The target is a DUF551 domain-containing protein: MRYTEYHAGKAVIKDKSLLSEAMEKLARYEDAEEKDRLGQWIPCSERLPEDNTDAIICFHNGEITEMRYLGNKIFQGIYKHTTKAIVAWMPLPEPYKEGEDE

The starting antibody Fv, with heavy (HC) and light (LC) chains each numbered sequentially: VH: EVQLLESGGGLVQPGGSLRLSCAASGFTFSDSMSSWVRQAPGKGLEWVSSIYWDDGETYYADSVKGRFTISRDNSKNTLYLQMNSLRAEDTAVYYCARVEELDEFGLNYKIVWGQGTTVTVSS VL: QAVLTQPASLSASPGASASLTCTLRSGGNIAFKPVYWYQQKPGSPPQYLLRYLSDSSKQQGSGVPSRFSGSKDASANAGILLISGLQSEDEADYYCMIFHSGRLVFGGGTKLTVL

The predicted pose of the binder on its target:
Amino acid sequence: MRYTEYHAGKAVIKDKSLLSEAMEKLARYEDAEEKDRLGQWIPCSERLPEDNTDAIICFHNGEITEMRYLGNKIFQGIYKHTTKAIVAWMPLPEPYKEGEDE
Amino acid sequence: EVQLLESGGGLVQPGGSLRLSCAASGFTFSDSMSSWVRQAPGKGLEWVSSIYWDDGETYYADSVKGRFTISRDNSKNTLYLQMNSLRAEDTAVYYCARVEELDEFGLNYKIVWGQGTTVTVSS
Amino acid sequence: QAVLTQPASLSASPGASASLTCTLRSGGNIAFKPVYWYQQKPGSPPQYLLRYLSDSSKQQGSGVPSRFSGSKDASANAGILLISGLQSEDEADYYCMIFHSGRLVFGGGTKLTVL
Repeated sequence: MRYTEYHAGKAVIKDKSLLSEAMEKLARYEDAEEKDRLGQWIPCSERLPEDNTDAIICFHNGEITEMRYLGNKIFQGIYKHTTKAIVAWMPLPEPYKEGEDE
Repeated sequence: EVQLLESGGGLVQPGGSLRLSCAASGFTFSDSMSSWVRQAPGKGLEWVSSIYWDDGETYYADSVKGRFTISRDNSKNTLYLQMNSLRAEDTAVYYCARVEELDEFGLNYKIVWGQGTTVTVSS
Repeated sequence: QAVLTQPASLSASPGASASLTCTLRSGGNIAFKPVYWYQQKPGSPPQYLLRYLSDSSKQQGSGVPSRFSGSKDASANAGILLISGLQSEDEADYYCMIFHSGRLVFGGGTKLTVL
């Protein structure tokens, strides 16, 4: 549902009665953007994944692979790597989930 | 060059125990893992357990969890597998597998395999 | 819960090429996982052949002939070992492997027969 419209190039709420829902939706988008970065590389110097989370990582030489972040600046592959070697990461996409009725 | 020598295999009755050892020569300390991999007669490779040398973190296949314990001794450069409550399906050649690091980032490495030690669990 | 599937057998003639597939049935997308290939002859431990993540991130095992190469088929979610110029000594079992969450995951192996 769209909660906003444009008047003179400025976004405004369609109806004041929708403000609470609009604020909840905005909060969800800000949370998702802050946490997952919408398809952008996240520098490890800026922030790290949650502990025990799988991520797509980028080594300083540009190589890309999947690894698990263990916490404490350590990524686990067959060899454990630190943020000395891994300079950026990206969240894995959520698994596709077929629509469940009911 | 890294060489791995497994020992401790043998014939044992169901319910018995064995301790496998894997001594390494030319081993270089690393933040990598070592593994036990087994192969039953005429079957494929099956991962059994892994341990990371730096912090000792361990992982086990469901088929051995609670019965087998992987460990390492840095001073003897040796990997161990304590096998308890052995079953007939544990009959296999057991290989020690270790990562040989070829660069400082762990991007260039190979897995070195031992010659294997045979465990036979039979009445 | 990663599962790798390989065909049980494959035959090819000397001098031809063989394409051995390794399909990731569960446990993610093969595009982001290095695929390791091993050759095993009877009575011997597995021998490392190569690792393939991408054309820009791959490694040939020491002493492994260049006629062994890796690739991937993204549409099939599969790693591929290509052996060109087949020789009688290439007759062996071939295993693929990936690393997943502290575990080594092996395919069931393909027996390659060189006729």

All structures here are predicted, and every verdict on binding is computed from them rather than measured.

The first candidate carries HC M33G, HC D55N and LC S101F, and is classed as affinity-reducing in prediction. In the starting design, HC Met33 rests on target Ile78 and HC Asp55 forms a salt bridge with target Lys80. Glycine removes a hydrophobic side chain and asparagine a charge, but the candidate cannot be placed reliably, so its contacts are unknown. The starting design remains the reference.

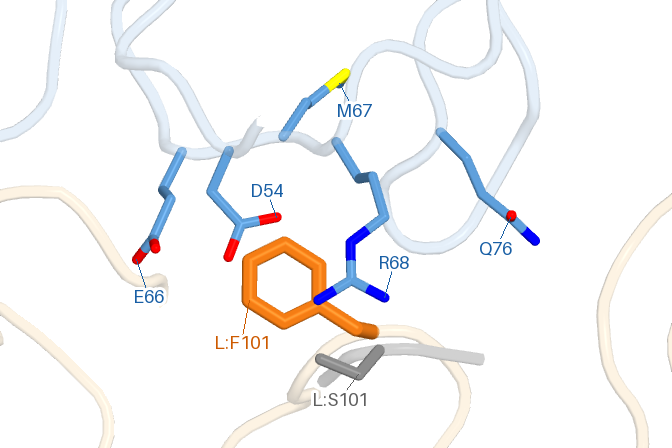
LC S101F near target Asp54, Arg68 and Gln76, with the old side chain gray, the new one orange and target residues blue. In every panel, a dashed line is a polar contact in that particular model; the text follows the consensus of the predictions, so the two can differ.

For the HC S32G candidate, the interface is predicted to bind no differently. Serine lies against target Tyr79, which glycine only grazes. HC Asp54 loses its salt bridge to target Lys80, while LC Ser101 gains a hydrogen bond to target Arg68. Such changes may cancel, and the swap is not kept.

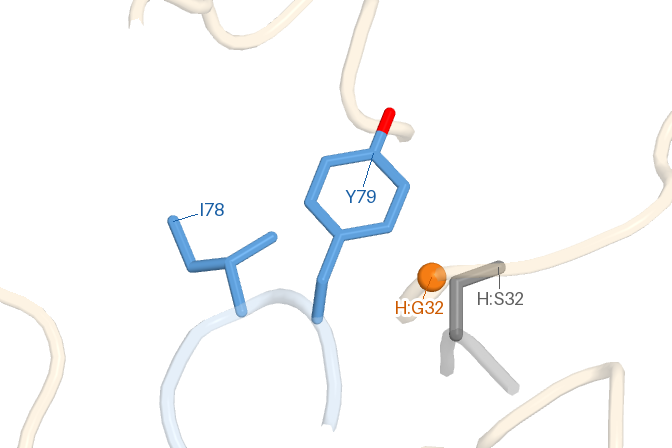
HC S32G beside target Ile78 and Tyr79.

Through HC D31G, E101R and L107A with LC S57A, the binder is modified again, and its predicted affinity holds steady. HC Arg101 stays on target Tyr79 and hydrogen-bonds to target His81, and the smaller HC Ala107 still reaches target Phe59. LC Ala57 lacks the hydroxyl that bonded to target Glu63, but the HC Ala107 backbone now bonds there, perhaps compensating. The reference stands.

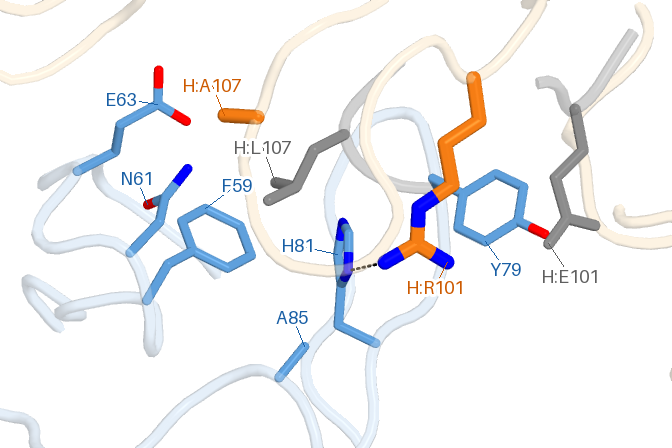
HC L107A and E101R among target Phe59, Glu63, Tyr79 and His81.

The expected effect of HC D31T with LC S101R on affinity is beneficial. HC Thr31 keeps the backbone hydrogen bond to target Lys80, adds another to that residue's backbone and nestles against it. Where LC Ser101 only brushed target Arg68, the long, positive arginine forms a salt bridge with target Asp54, despite the like charge of Arg68 nearby. Either swap could be responsible, and both enter the reference.

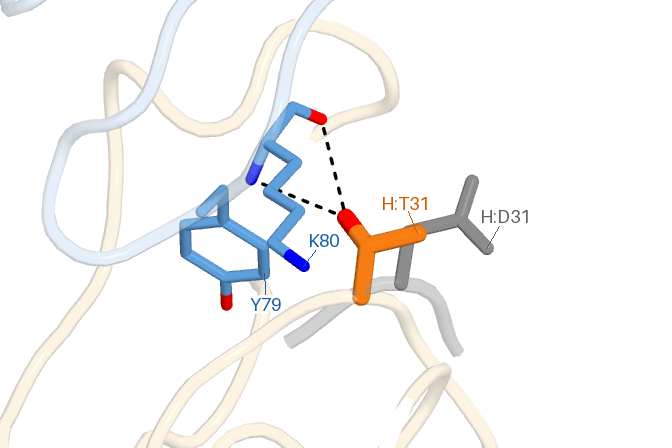
HC D31T beside target Tyr79 and Lys80.

The LC N29S candidate, modelled in complex with the target, is seemingly a stronger binder. Asparagine had no lasting contact, and serine just grazes target Glu66, against which LC Lys33 now packs. The smaller residue may help this light-chain loop settle. The swap is carried forward.

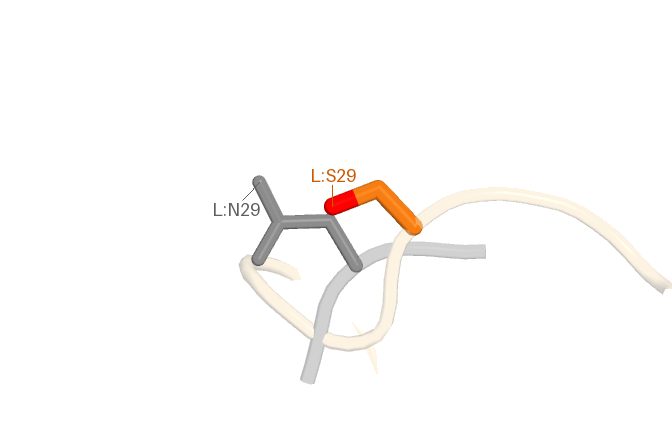
LC N29S, with no target residue close enough to draw.

Against the reference, HC S32T, F105L and Y109I with LC R101F likely loses on predicted binding, by a wide margin. LC Phe101 touches target Asp54 but cannot form the salt bridge. HC Ile109 retains target Ile78 without reaching Tyr79, HC Thr32 stays on that tyrosine, and HC position 105 trades target His60 for Phe59, Asn61 and Glu63. HC Thr31 also releases target Lys80. The lost polar contacts may contribute, and the candidate is dropped.

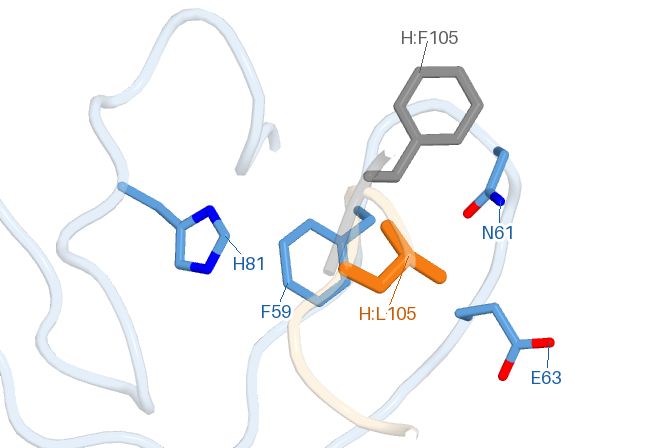
HC F105L near target Phe59, Asn61 and Glu63, with the old binder laid onto the new pose.

The candidate with HC D54L, Y59F and E101N plus LC P34S is classed as affinity-neutral in prediction. HC Leu54 gives up the salt bridge to target Lys80, and HC Phe59 the hydrogen bond to target Gln76. A new hydrogen bond from HC Asn101 to target Tyr79 may offset these losses. The reference is unchanged.

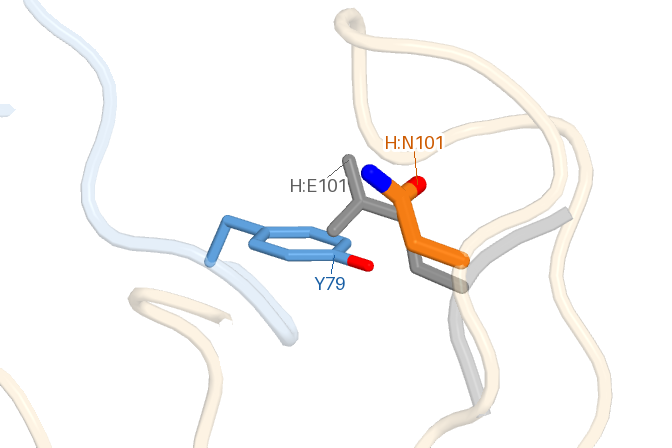
HC E101N beside target Tyr79.

With HC S32V, HC G106I and LC P34Y, the interface is predicted to bind far worse. HC Ser32 sat against target Tyr79, HC Gly106 skimmed target Tyr79 and His81, and LC Pro34 skimmed target Thr65. Every swap adds bulk, so crowding is plausible, but no dependable pose emerges to show it. None is kept.

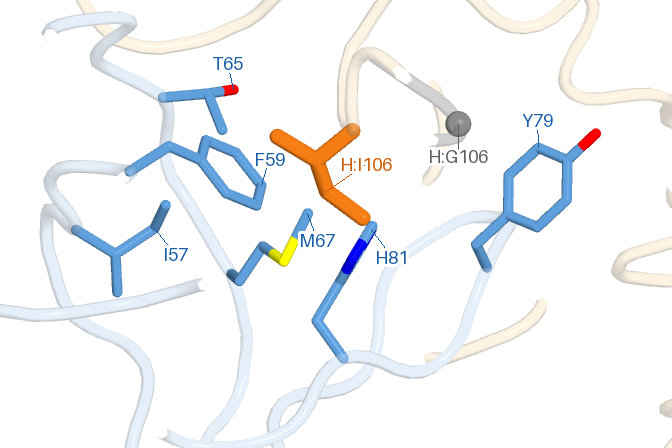
HC G106I laid onto the earlier design's pose, near target Phe59, Tyr79 and His81.

When HC Y109F joins LC F32V and S56A, predicted affinity falls. LC Val32 preserves the backbone hydrogen bonds to target Thr65 and Glu66 but misses target Ile64, which the aromatic ring covered. HC Phe109 holds target Ile78 and loses Tyr79. Thinner packing at both sites is a plausible cause, and the reference stays.

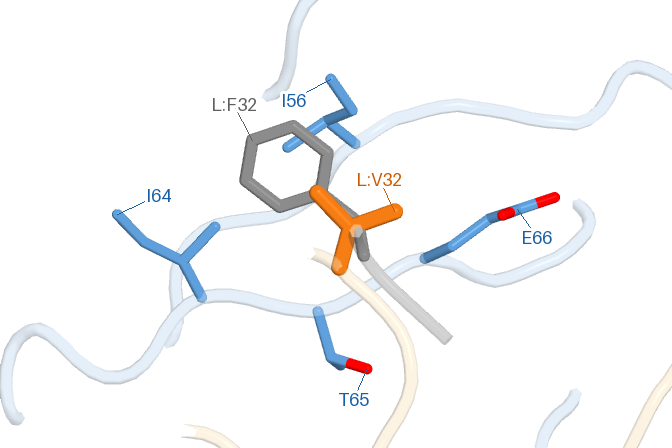
LC F32V among target Ile56, Ile64, Thr65 and Glu66.

From HC T31D with Y109W, no effect on affinity is expected. The restored aspartate loses threonine's hydrogen bonds to target Lys80, and tryptophan contacts target Ile78 without Tyr79. The tie hints that LC Arg101 mattered more than HC Thr31 in their shared gain, unless tryptophan compensates here. Neither swap is adopted.

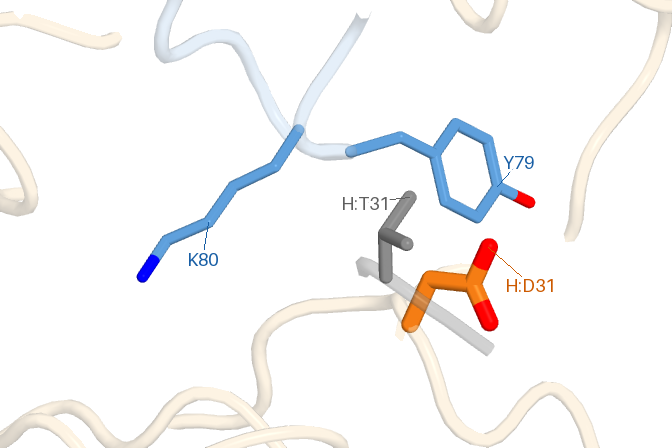
HC T31D beside target Tyr79 and Lys80.

Modelled with the target, the candidate bearing HC S30W, E101L and I111V with LC S57K is seemingly a weaker binder. LC Lys57 lies against target Glu63 but loses serine's hydrogen bond and forms no salt bridge, so opposite charges need not pair. HC Leu101 stays on target Tyr79, HC Trp30 and Val111 find no stable partner, and HC Thr31 leaves target Lys80. The candidate is set aside.

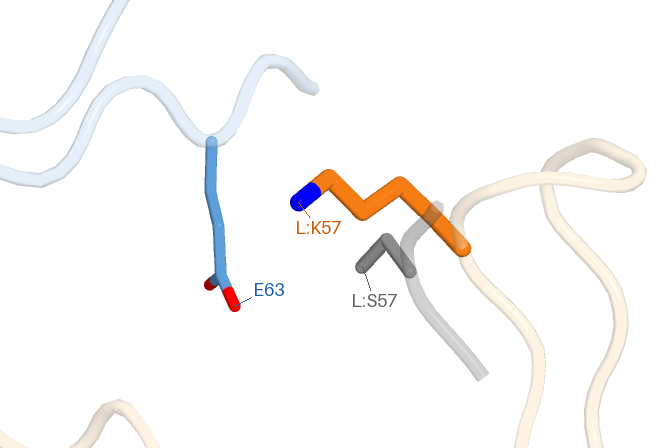
LC S57K beside target Glu63.

Against the reference, HC T31D, E101Y and Y109V likely loses on computed binding. HC Asp31 contacts target Tyr79 in place of Lys80, and HC Tyr101 stays on Tyr79, which the short HC Val109 no longer reaches. HC Met33 also loses its backbone hydrogen bond to target Ile78, suggesting a looser grip on this target loop. The reference holds.

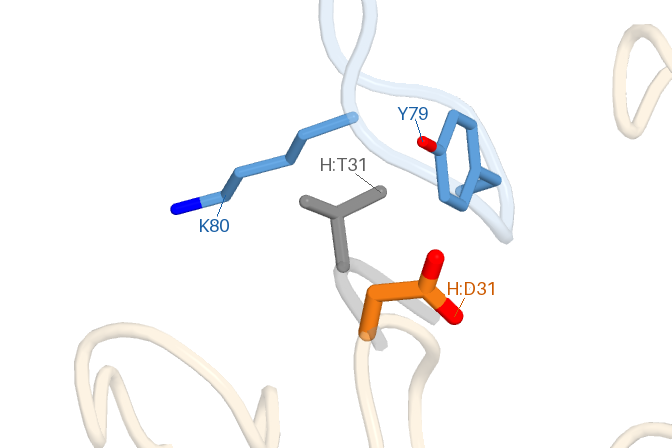
HC T31D near target Tyr79 and Lys80.

The candidate with HC Y109R and I111M plus LC L53V and F99D is classed as affinity-reducing in prediction. HC Arg109 exchanges packing on target Ile78 and Tyr79 for a hydrogen bond to target His81. LC Asp99 loses target Gln76 and places a charge against target Ile78. This hydrophobic patch probably suits aromatic rings better than charges, although no swap is isolated. All are discarded.

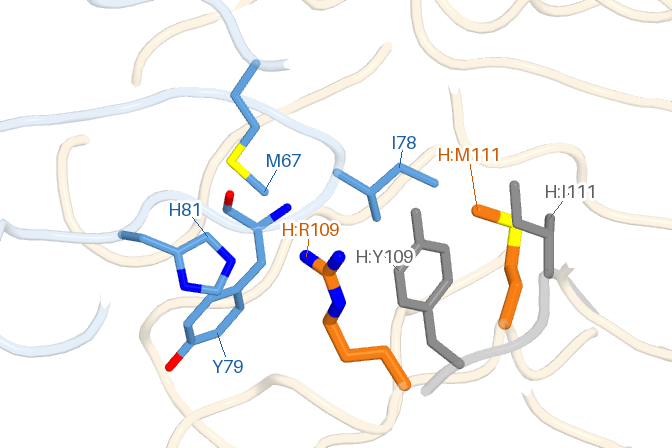
HC Y109R and I111M among target Met67, Ile78, Tyr79 and His81.

For HC M33L, E101Y and G106S with LC F99Y, the interface is predicted to bind better. LC Tyr99 keeps a ring on target Ile78 and, now bearing a hydroxyl, hydrogen-bonds to the target Gly77 backbone. HC Leu33 and Tyr101 preserve their predecessors' contacts, and HC Ser106 lightly meets target Phe59 and its neighbors. HC Glu104 gains a backbone hydrogen bond to target His81, and HC Phe105 settles on target Lys84 and Ala85. Together these gains appear to outweigh lost polar links to target Lys80 and Gln76, and the candidate becomes the reference.

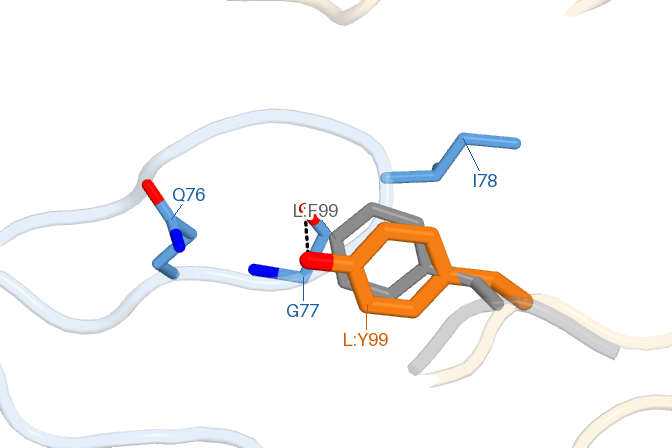
LC F99Y beside target Gln76, Gly77 and Ile78.

The binder is next modified through HC S32D, Y52D and N108H, and its predicted affinity falls sharply. HC Tyr52 lay across target Gln76 and Lys80 and bonded to the target Gly77 backbone. Aspartate there offers a hydrogen bond to Gln76 and a salt bridge to Lys80, while HC Asp32 slips from target Tyr79 and HC His108 only grazes target Glu63. The new polar contacts apparently cannot replace the lost packing, and the reference stays.

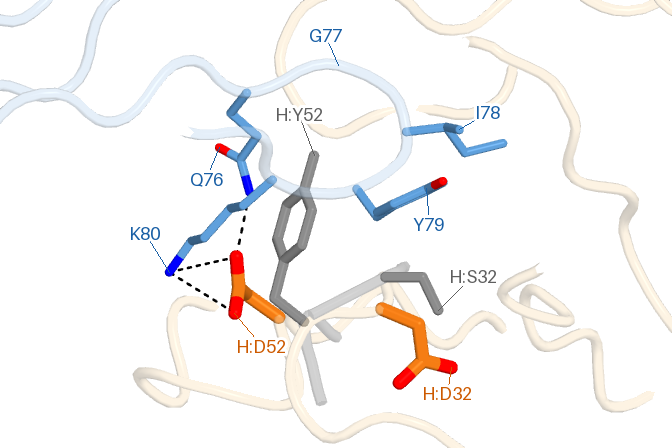
HC Y52D and S32D along target Gln76 to Lys80.

The expected effect of HC S30D with E100L on affinity is neutral. Neither original residue has a consistent target contact. HC Asp30 now meets target Tyr79 as HC Tyr109 loses it, perhaps an even trade, and HC Leu100 remains unengaged. The reference is retained.

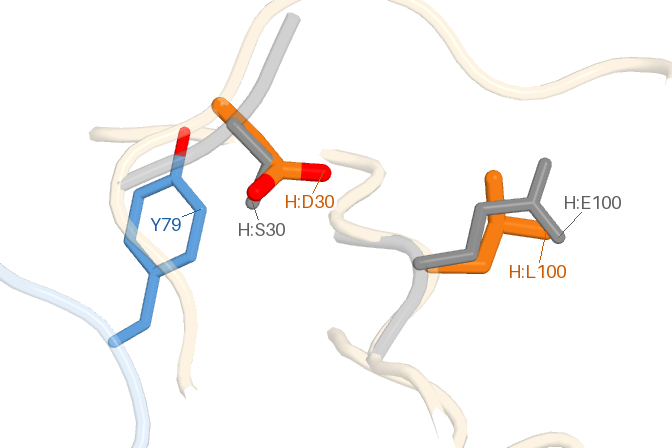
HC S30D and E100L with target Tyr79.

The HC S30D, E100L and L102Y candidate, modelled in complex, is seemingly a stronger binder. Since the first two swaps tied on their own, L102Y makes the difference in this setting. None of these positions steadily touches the target before or after, and HC Tyr52 loses its packing against target Lys80, so the contacts do not explain the gain. All three swaps are carried forward.

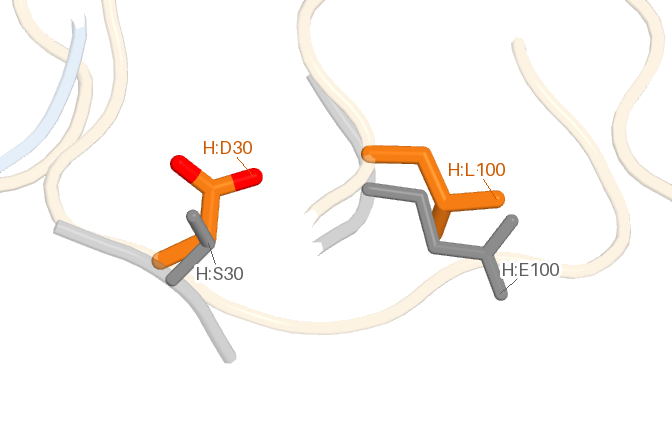
HC S30D and E100L, with no target residue near enough to draw.

Against the reference, LC L53W likely loses heavily on predicted binding. Leucine rests on target Thr65, whereas tryptophan contacts target Ile64. HC Asp103 and Ser106 lose their backbone hydrogen bonds to target Tyr79, and HC Ile111 leaves target Ile78. The large ring seems to shift the binder, at a cost that a new salt bridge from LC Arg51 to target Glu63 does not repay. Leucine stays.

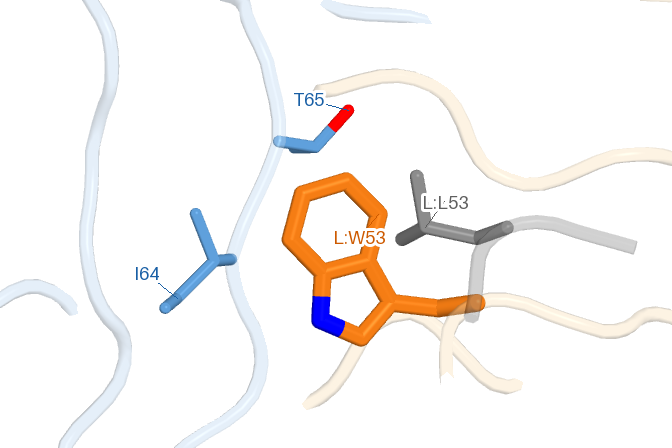
LC L53W beside target Ile64 and Thr65.

The best design, predicted to bind far better than the start, carries HC S30D, D31T, M33L, E100L, E101Y, L102Y and G106S with LC N29S, F99Y and S101R: VH: EVQLLESGGGLVQPGGSLRLSCAASGFTFDTSLSSWVRQAPGKGLEWVSSIYWDDGETYYADSVKGRFTISRDNSKNTLYLQMNSLRAEDTAVYYCARVLYYDEFSLNYKIVWGQGTTVTVSS VL: QAVLTQPASLSASPGASASLTCTLRSGGSIAFKPVYWYQQKPGSPPQYLLRYLSDSSKQQGSGVPSRFSGSKDASANAGILLISGLQSEDEADYYCMIYHRGRLVFGGGTKLTVL

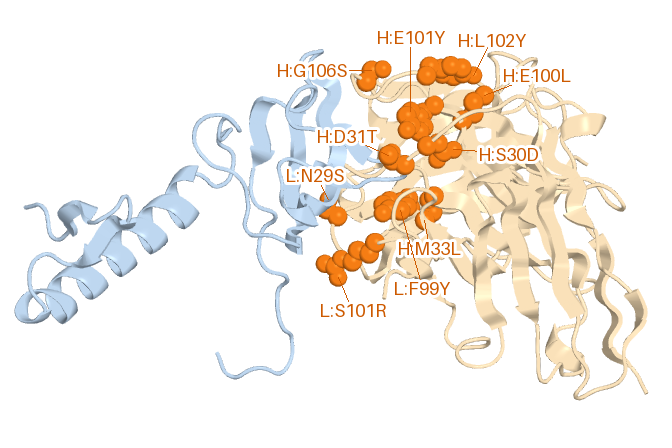
The final complex, with the target pale blue, the binder pale orange and side chains that differ from the start as orange spheres.

The predictions favor a binder that wraps target Ile78 and Tyr79 in hydrophobic and aromatic side chains: HC Leu33, Val99, Tyr101, Tyr109 and Ile111, with LC Tyr99. Tyrosine suits HC 52 and LC 99, where it both packs and hydrogen-bonds to the target Gly77 backbone. Along the target strand from Glu63 to Glu66, the favored set is a ring at LC 32, leucines at LC 53 and HC 107, and a hydrogen-bonding serine at LC 57.

Complementary charges complete the modelled interface: HC Asp54 and Asp55 face target Lys80, LC Lys33 faces target Glu66, and LC Arg101 faces target Asp54. LC Ser29 and HC Tyr102 are favored despite little or no direct contact.

The clearest thing to avoid is tryptophan at LC 53. With less certainty, because these swaps come in groups, the predictions also disfavor anything larger than serine at HC 32, a bulky residue at HC 106, and loss of the aromatic rings at HC 52, HC 109, LC 32 and LC 99.